User: The target is the bacterial transcriptional regulator MraZ: MGKPYFRGQSIHRLDAKGRLRIPTKFREVLQNHYTDALVITRMGECLLAYPPEEWEKIENKAREFSQVQPEHRAFMRYFISSAEECEFDNQGRILIPPFLREEANLTQDVLLAGVLTNFEIWNKSTWDAHIKLDKDSYQKIMEFMAGTGL

The starting minibinder is: MLKELKRVAQNAIEKAKNEEELEEAAQEIKVLVKGVRRGLRKRGLLENEETREELKRVKQYIVHKMYYWALVHDSGLAVVLKNAGDILSEDDN

Backbone model:
């Protein structure tokens, strides 16, 4: 079975109600190979959008991590408990839940980035700052630490 | 400085291809977190509540990224559990 992938980057606009039109190319991946819906959750600076079938794999793996440790429970609340299934409307849009929009600081301009089995949803300005390779960041940290005398 | 720490830690975790490389990343990250915290304290910057809260969030993010790494690589939690306490620690040794 070939696995069609989410590939490419594109810029889109989030409307005032928090709806986002998913590009036809990404929608076709869902329609041809998955359930025609998305599960959206947070991870740091962006949102992750999964086909439901790919999300189920994530959930199954997370259950295997089970779980006496407080850090594991914190992660489960952070990542798994934040997930929401979003269905498409007649115009190919999803409504991104307000909590998730706040977590990723989503504004009018969003960038979608395909990363094979899922895609990412970014604030465009945050994305621009993120993709700059910055070896200077490591050096800045080293210089900052050097002022400690250790 | 906290943005640089977050970015460097994120990159180190994302580059790891296996548990050995994740352990190496975790060790580097622990050194950086402790050093940055110490540098902030010596400059009086930890007196600022906003700075303390941001550092806390960066540490939590780092641990969450390590858990995510384990999920997507179908890995156990040995490296994460070994290192999470030190990364989250509020002590600057």
């Amino acid at each position: 079975m070939g696995k069609p992938y989410f590939r490419g980057q594109s810029i889109h606009r989030l409307d005032a109600k928090g709806r986002l039109r998913i590009p036809t190319k990404f929608r076709e991946v869902l329609q041809n190979h998955y359930t025609d819906a998305l599960v959206i959750t947070r991870m740091g600076e962006c949102l992750l959008a999964y086909p439901p079938e790919e999300w189920e794999k994530i959930e199954n793996k997370a259950r295997e991590f089970s779980q006496v440790q407080p850090e594991h429970r914190a992660f489960m609340r952070y990542f798994i408990s934040s997930a929401e299934e979003c269905e498409f409307d007649n115009q190919g849009r999803i409504l991104i839940p307000p909590f998730l929009r706040e977590e990723a600081n989503l504004t009018q301009d969003v960038l979608l980035a395909g990363v094979l089995t899922n895609f990412e949803i970014w604030n465009k300005s945050t994305w621009d700052a993120h993709i700059k390779l910055d070896k200077d960041s490591y050096q800045k940290i080293m210089e900052f630490m050097a002022g400690t005398g250790l | 400085m906290l943005k640089e720490l977050k970015r460097v830690a994120q990159n180190a975790i994302e580059k790891a291809k296996n548990e050995e490389e994740l352990e190496e990343a975790a060790q580097e990250i622990k050194v950086l977190v402790k050093g940055v915290r110490r540098g902030l304290r010596k400059r009086g910057l930890l007196e600022n509540e906003e700075t303390r809260e941001e550092l806390k969030r960066v540490k939590q993010y780092i641990v969450h990224k390590m858990y995510y790494w384990a999920l997507v690589h179908d890995s156990g939690l040995a490296v994460v559990l070994k290192n999470a306490g030190d990364i989250l620690s509020e002590d600057d040794n």

Where do they meet?

Model: The binder's first two helices lie against a target helix carrying Tyr138, Ile141 and Phe144. Its third helix covers a hydrophobic patch formed by the target's Met43, Leu48, Phe65, Phe75, Tyr78 and Phe79. Every structure and binding outcome discussed here is a computational prediction, not a measurement.

User: What happens with tyrosine in place of the binder's Leu32 and aspartate in place of its Tyr67?

Model: Predicted affinity decreases sharply. Leu32 originally touches target Tyr138, while Tyr67 lies against target Glu71, His72 and Phe75 and hydrogen-bonds to the His72 backbone. The variant has no reliable docked position, so its contacts are unknown. Trading a ring for a negative charge near Glu71 could be costly, though either mutation may be responsible.

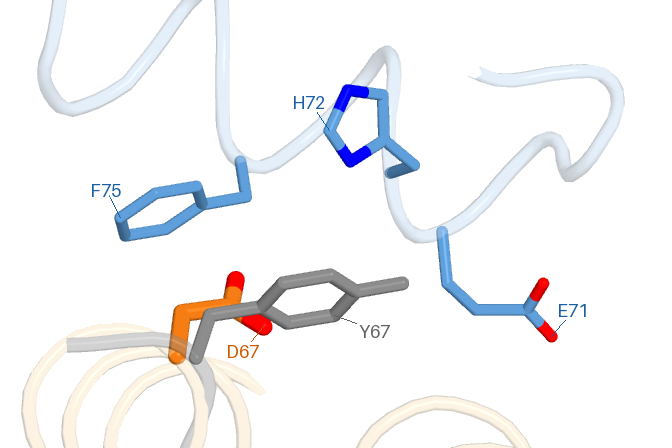
Aspartate in place of Tyr67, overlaid on the earlier design's pose near target Glu71, His72 and Phe75, with the old side chain gray, the new one orange and target residues blue. Here and below, any dashes link polar atoms that lie close in one sampled model; the text follows the consensus of the predictions, so the two can differ.

User: And phenylalanine in place of His64, with proline in place of Leu77?

Model: This is expected to be a stronger binder, and it becomes the working design. Phe64 keeps histidine's contacts with target Phe75 and Tyr78 and adds Ala74, plausibly suiting that nonpolar surface. Pro77, in a loop, meets target Phe65 as leucine does. Elsewhere, binder Arg7 gains a salt bridge to target Glu45, while Gln10 loses its hydrogen bond to target His130. Neither mutation can take sole credit.

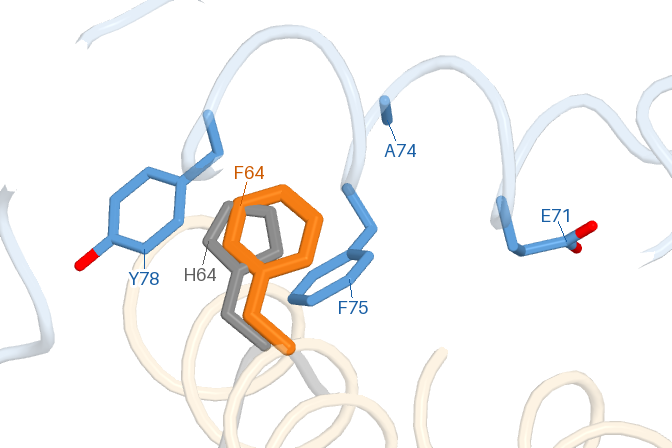
Phenylalanine in place of His64, near target Ala74, Phe75 and Tyr78.

User: What about leucine in place of both Glu4 and Pro77?

Model: The pair is predicted to be harmless, with no gain to carry forward. Leu4 gives up a salt bridge to target Lys140 but still touches it, along with Ser137 and Ile141. Leu77 retains the contact with target Phe65. Neither the salt bridge nor the proline appears essential.

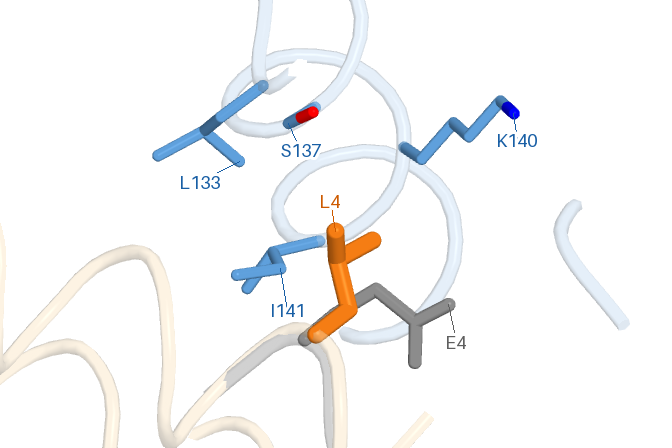
Leucine in place of Glu4, near target Ser137, Lys140 and Ile141.

User: Suppose we put histidine in place of Phe64 and arginine in place of Lys65?

Model: Predicted affinity hardly moves, so the working design stands. Histidine here reaches the same target residues as phenylalanine: Ala74, Phe75 and Tyr78. Arginine, long and positive like lysine, still rests against target Met43. Either ring seems acceptable at 64, which cautions against attributing the earlier gain to phenylalanine alone.

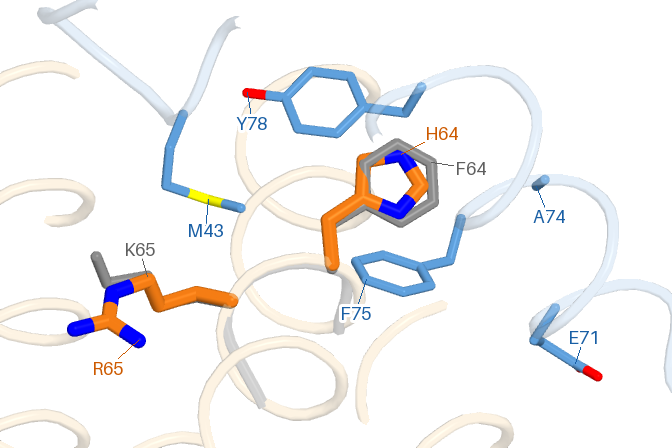
Histidine in place of Phe64 and arginine in place of Lys65, near target Met43, Phe75 and Tyr78.

User: How about methionine in place of Tyr68 and alanine in place of Ser75?

Model: The combination is predicted to be harmful and is dropped. Tyr68 contacts target Met43, Leu48 and Phe79 and hydrogen-bonds to Tyr50. Methionine picks up target Phe75 but loses Leu48 and the hydrogen bond. Position 75 of the binder only grazes target Phe65 either way, making 68 the likelier cause, although binder Arg7 also loses its salt bridge.

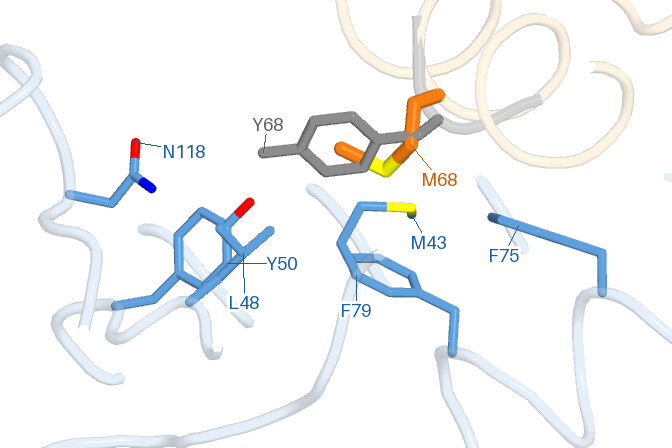
Methionine in place of Tyr68, near target Met43, Leu48, Tyr50 and Phe79.

User: What comes of alanine in place of Gly39 and aspartate in place of Phe64?

Model: A weaker binder is expected, and neither mutation is kept. Alanine improves on glycine's faint contact with target Phe144. Aspartate stays beside target Phe75 and Tyr78 but loses Ala74. Shielding a charged group from water against aromatic rings is costly, which probably outweighs the extra packing.

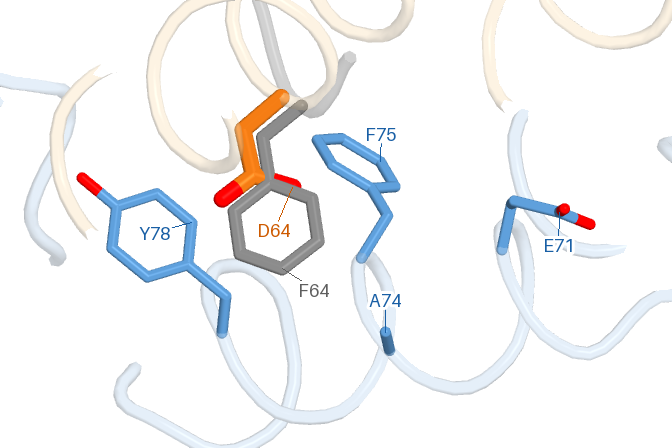
Aspartate in place of Phe64, near target Ala74, Phe75 and Tyr78.

User: And methionine in place of Phe64, with isoleucine in place of Tyr68?

Model: Predicted affinity decreases steeply, so the working design stays. Met64 loses target Ala74. Ile68 touches target Met43, Phe75 and Phe79 but misses Leu48 and cannot hydrogen-bond to Tyr50. Both replacements are hydrophobic, suggesting that this patch also selects for ring shape or a well-placed polar group.

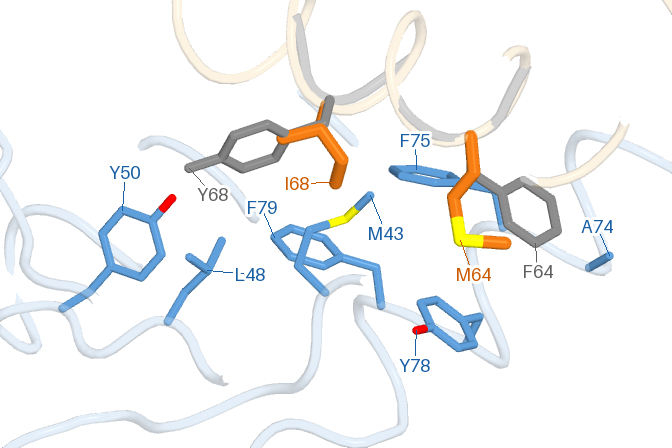
Methionine in place of Phe64 and isoleucine in place of Tyr68, near target Leu48, Tyr50, Phe75 and Tyr78.

User: What does histidine in place of Glu4 do, alongside arginine in place of Asn11?

Model: Predicted affinity is about the same, and both are set aside. His4 exchanges the salt bridge with target Lys140 for a hydrogen bond to Ser137 and contact with Leu133. Arg11 turns a hydrogen bond to target Asp134 into a salt bridge, and binder Arg7 switches from target Glu45 to Asp134. These polar exchanges may simply balance.

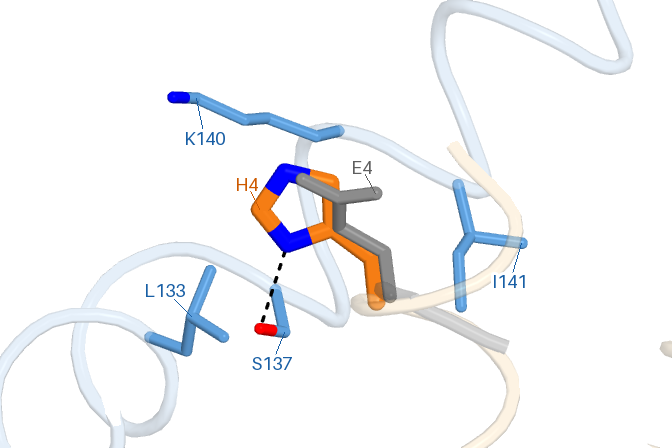
Histidine in place of Glu4, near target Leu133, Ser137 and Lys140.

User: What about phenylalanine in place of Arg7 and methionine in place of Gly35?

Model: Together they are predicted to be harmless, but aren't adopted. Phe7 loses the salt bridge to target Glu45, keeps Leu133 and adds His130 and Asp134. Met35 reaches target Met142 and Met145, whereas glycine only brushes Met145. New packing may compensate for the lost charge pair.

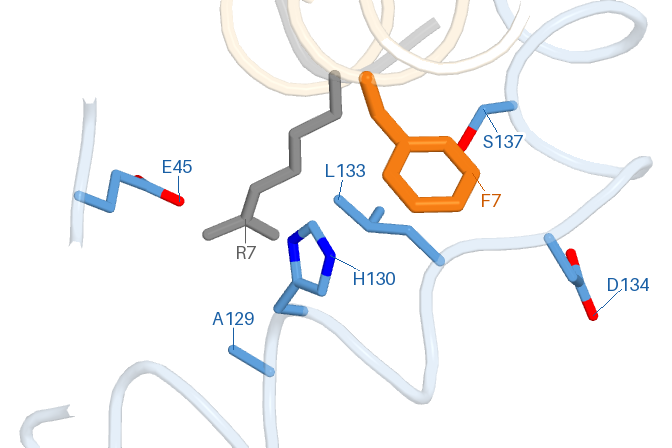
Phenylalanine in place of Arg7, near target Glu45, His130, Leu133 and Asp134.

User: And phenylalanine in place of Gln10?

Model: Predicted affinity increases, making this the working design. Glutamine has only a marginal contact with target His130, while phenylalanine settles against target Gly44. Glycine lacks a side chain, so its backbone may offer a flat surface for the ring. As the only mutation, Phe10 earns the credit.

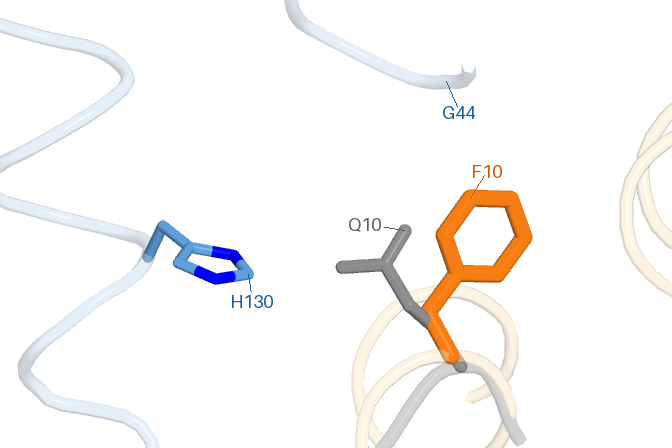
Phenylalanine in place of Gln10, near target Gly44 and His130.

User: What happens with valine in place of Leu32?

Model: It is predicted to be harmless, and leucine stays. The shorter side chain leaves target Tyr138 and meets Ile141, apparently exchanging one hydrophobic contact for a comparable one.

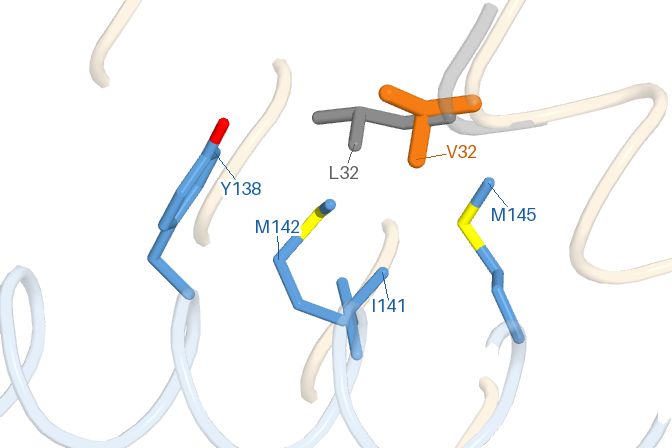
Valine in place of Leu32, near target Tyr138 and Ile141.

User: How about histidine in place of Lys6 and aspartate in place of Leu81?

Model: The pair is predicted to be helpful and joins the working design. Position 6 only skims target Gly44 and Glu45 before and after. Leu81 touches target Gln69, whereas aspartate contacts and hydrogen-bonds to His72. Binder Pro77 also reaches that histidine, and Tyr68 gains target Phe75, though Tyr67 loses its backbone hydrogen bond. Asp81 is the more plausible contributor, but its effect isn't isolated.

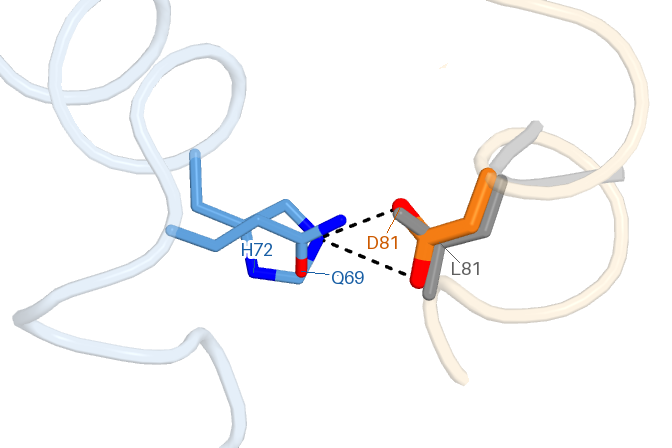
Aspartate in place of Leu81, near target Gln69 and His72.

User: What about arginine in place of Lys42?

Model: Predicted affinity is essentially unchanged, so lysine remains. Lysine has no consistent partner, while arginine hydrogen-bonds to the backbone of target Met145. At the interface's edge, that bond may be worth little more than one to water.

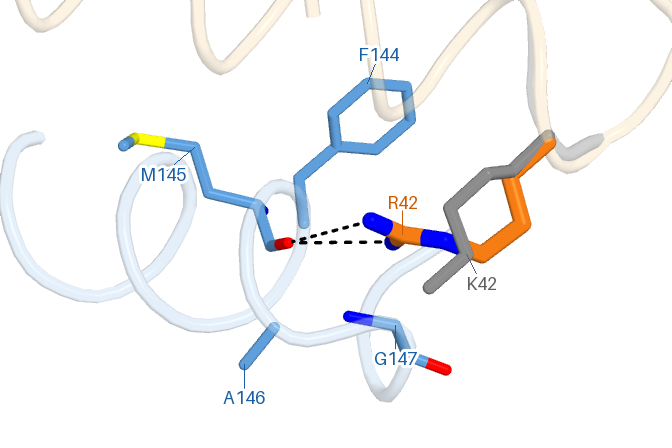
Arginine in place of Lys42, near target Met145 and Gly147.

User: And arginine in place of Lys42 together with histidine in place of Tyr68?

Model: A similarly strong binder is expected, and the working design stands. Arg42 now just grazes target Gly147. His68 loses target Phe75 but preserves Met43, Leu48, Phe79 and the hydrogen bond to Tyr50. Methionine and isoleucine both lose Leu48 and that bond, so a ring able to hydrogen-bond seems to be what this pocket favors.

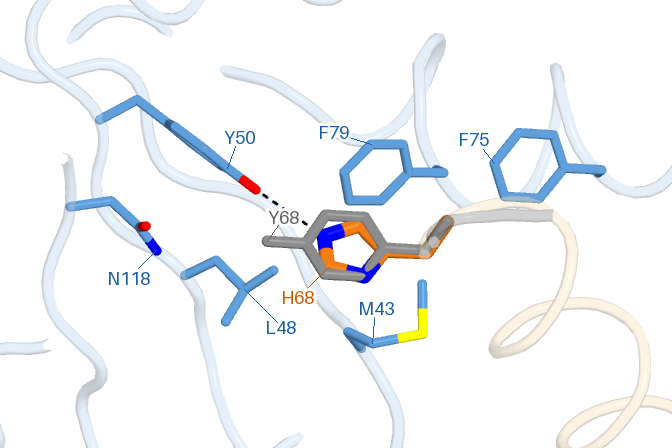
Histidine in place of Tyr68, near target Met43, Leu48, Tyr50 and Phe79.

User: What comes of methionine in place of Tyr67 and glutamine in place of Leu71?

Model: Predicted affinity decreases, and both are discarded. Met67 keeps tyrosine's target neighbors, Phe65, Glu71, His72 and Phe75. Binder Leu71 nestles among target Lys61, Ala62, Phe65, Phe75 and Phe79; glutamine loses Phe79 and brings a polar amide into that largely oily pocket. This is the likelier cause, though losing the ring at 67 may contribute.

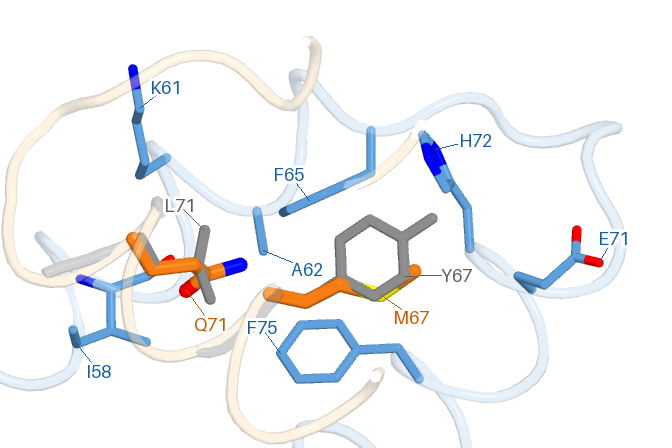
Methionine in place of Tyr67 and glutamine in place of Leu71, near target Phe65, His72 and Phe75.

User: Suppose we put tyrosine in place of Glu28 and valine in place of Pro77?

Model: The effect is predicted to be neutral, so neither is retained. Tyr28 makes fuller contact with target Tyr138 than glutamate does, while Val77 keeps target Phe65 but loses His72. The gain and loss may cancel, or both may be minor.

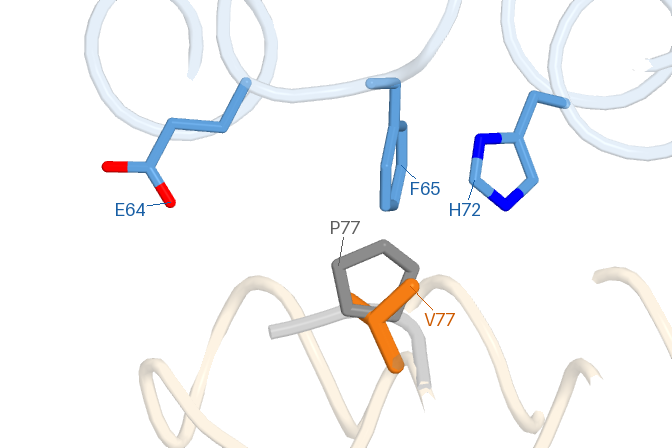
Valine in place of Pro77, near target Phe65 and His72.

User: And isoleucine in place of Val36, with methionine in place of Tyr61?

Model: Predicted affinity holds steady, as does the working design. Isoleucine firms up valine's light contacts with target Ile141 and Phe144, and methionine touches target Tyr78 as tyrosine does. The contacts don't explain why the added packing brings no gain.

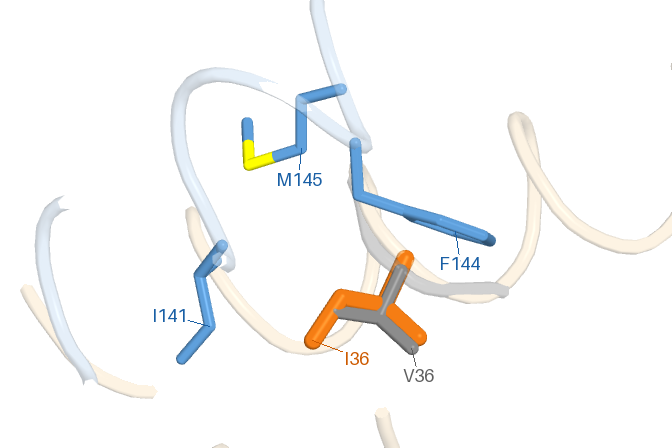
Isoleucine in place of Val36, near target Ile141, Phe144 and Met145.

User: What about serine in place of Leu32 and glutamine in place of Leu71?

Model: This design is expected to be a weaker binder and isn't kept. Serine loses target Tyr138 and only brushes Ile141 and Met145. Gln71 hydrogen-bonds to the backbone of target Ile58 but again loses Phe79. Both designs carrying this glutamine decline, suggesting the pocket prefers leucine, although each includes another mutation.

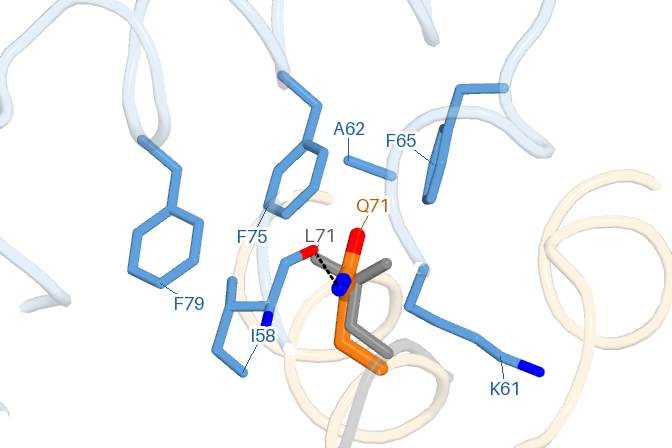
Glutamine in place of Leu71, near target Ile58, Phe65, Phe75 and Phe79.

User: Which design comes out best?

Model: The working design, with His6, Phe10, Phe64, Pro77 and Asp81, is expected to be a much stronger binder than the start, and its interface is modelled with confidence.

Its sequence is: MLKELHRVAFNAIEKAKNEEELEEAAQEIKVLVKGVRRGLRKRGLLENEETREELKRVKQYIVFKMYYWALVHDSGPAVVDKNAGDILSEDDN

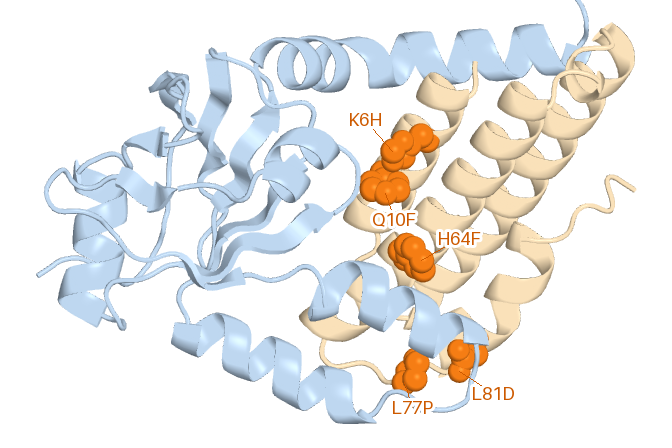
The final complex, with the target pale blue, the binder pale orange and side chains that differ from the start as orange spheres.

User: What does this target want from a binder?

Model: The predictions favor a core on the binder's third helix: a ring at 64 against target Phe75 and Tyr78, tyrosine at 67 beside target His72, tyrosine or histidine at 68 hydrogen-bonding to target Tyr50, and leucine at 71 reaching target Phe79. Around it, they favor phenylalanine at 10 over target Gly44, leucine or valine at 32 and, less certainly, aspartate at 81 facing target His72.

Binder positions 4, 7, 42 and 77 appear tolerant, and extra peripheral contacts often bring no predicted gain. The changes to avoid, all inferred from paired mutations, are aspartate at 64 or 67, methionine or isoleucine at 68, glutamine at 71, and possibly tyrosine or serine at 32.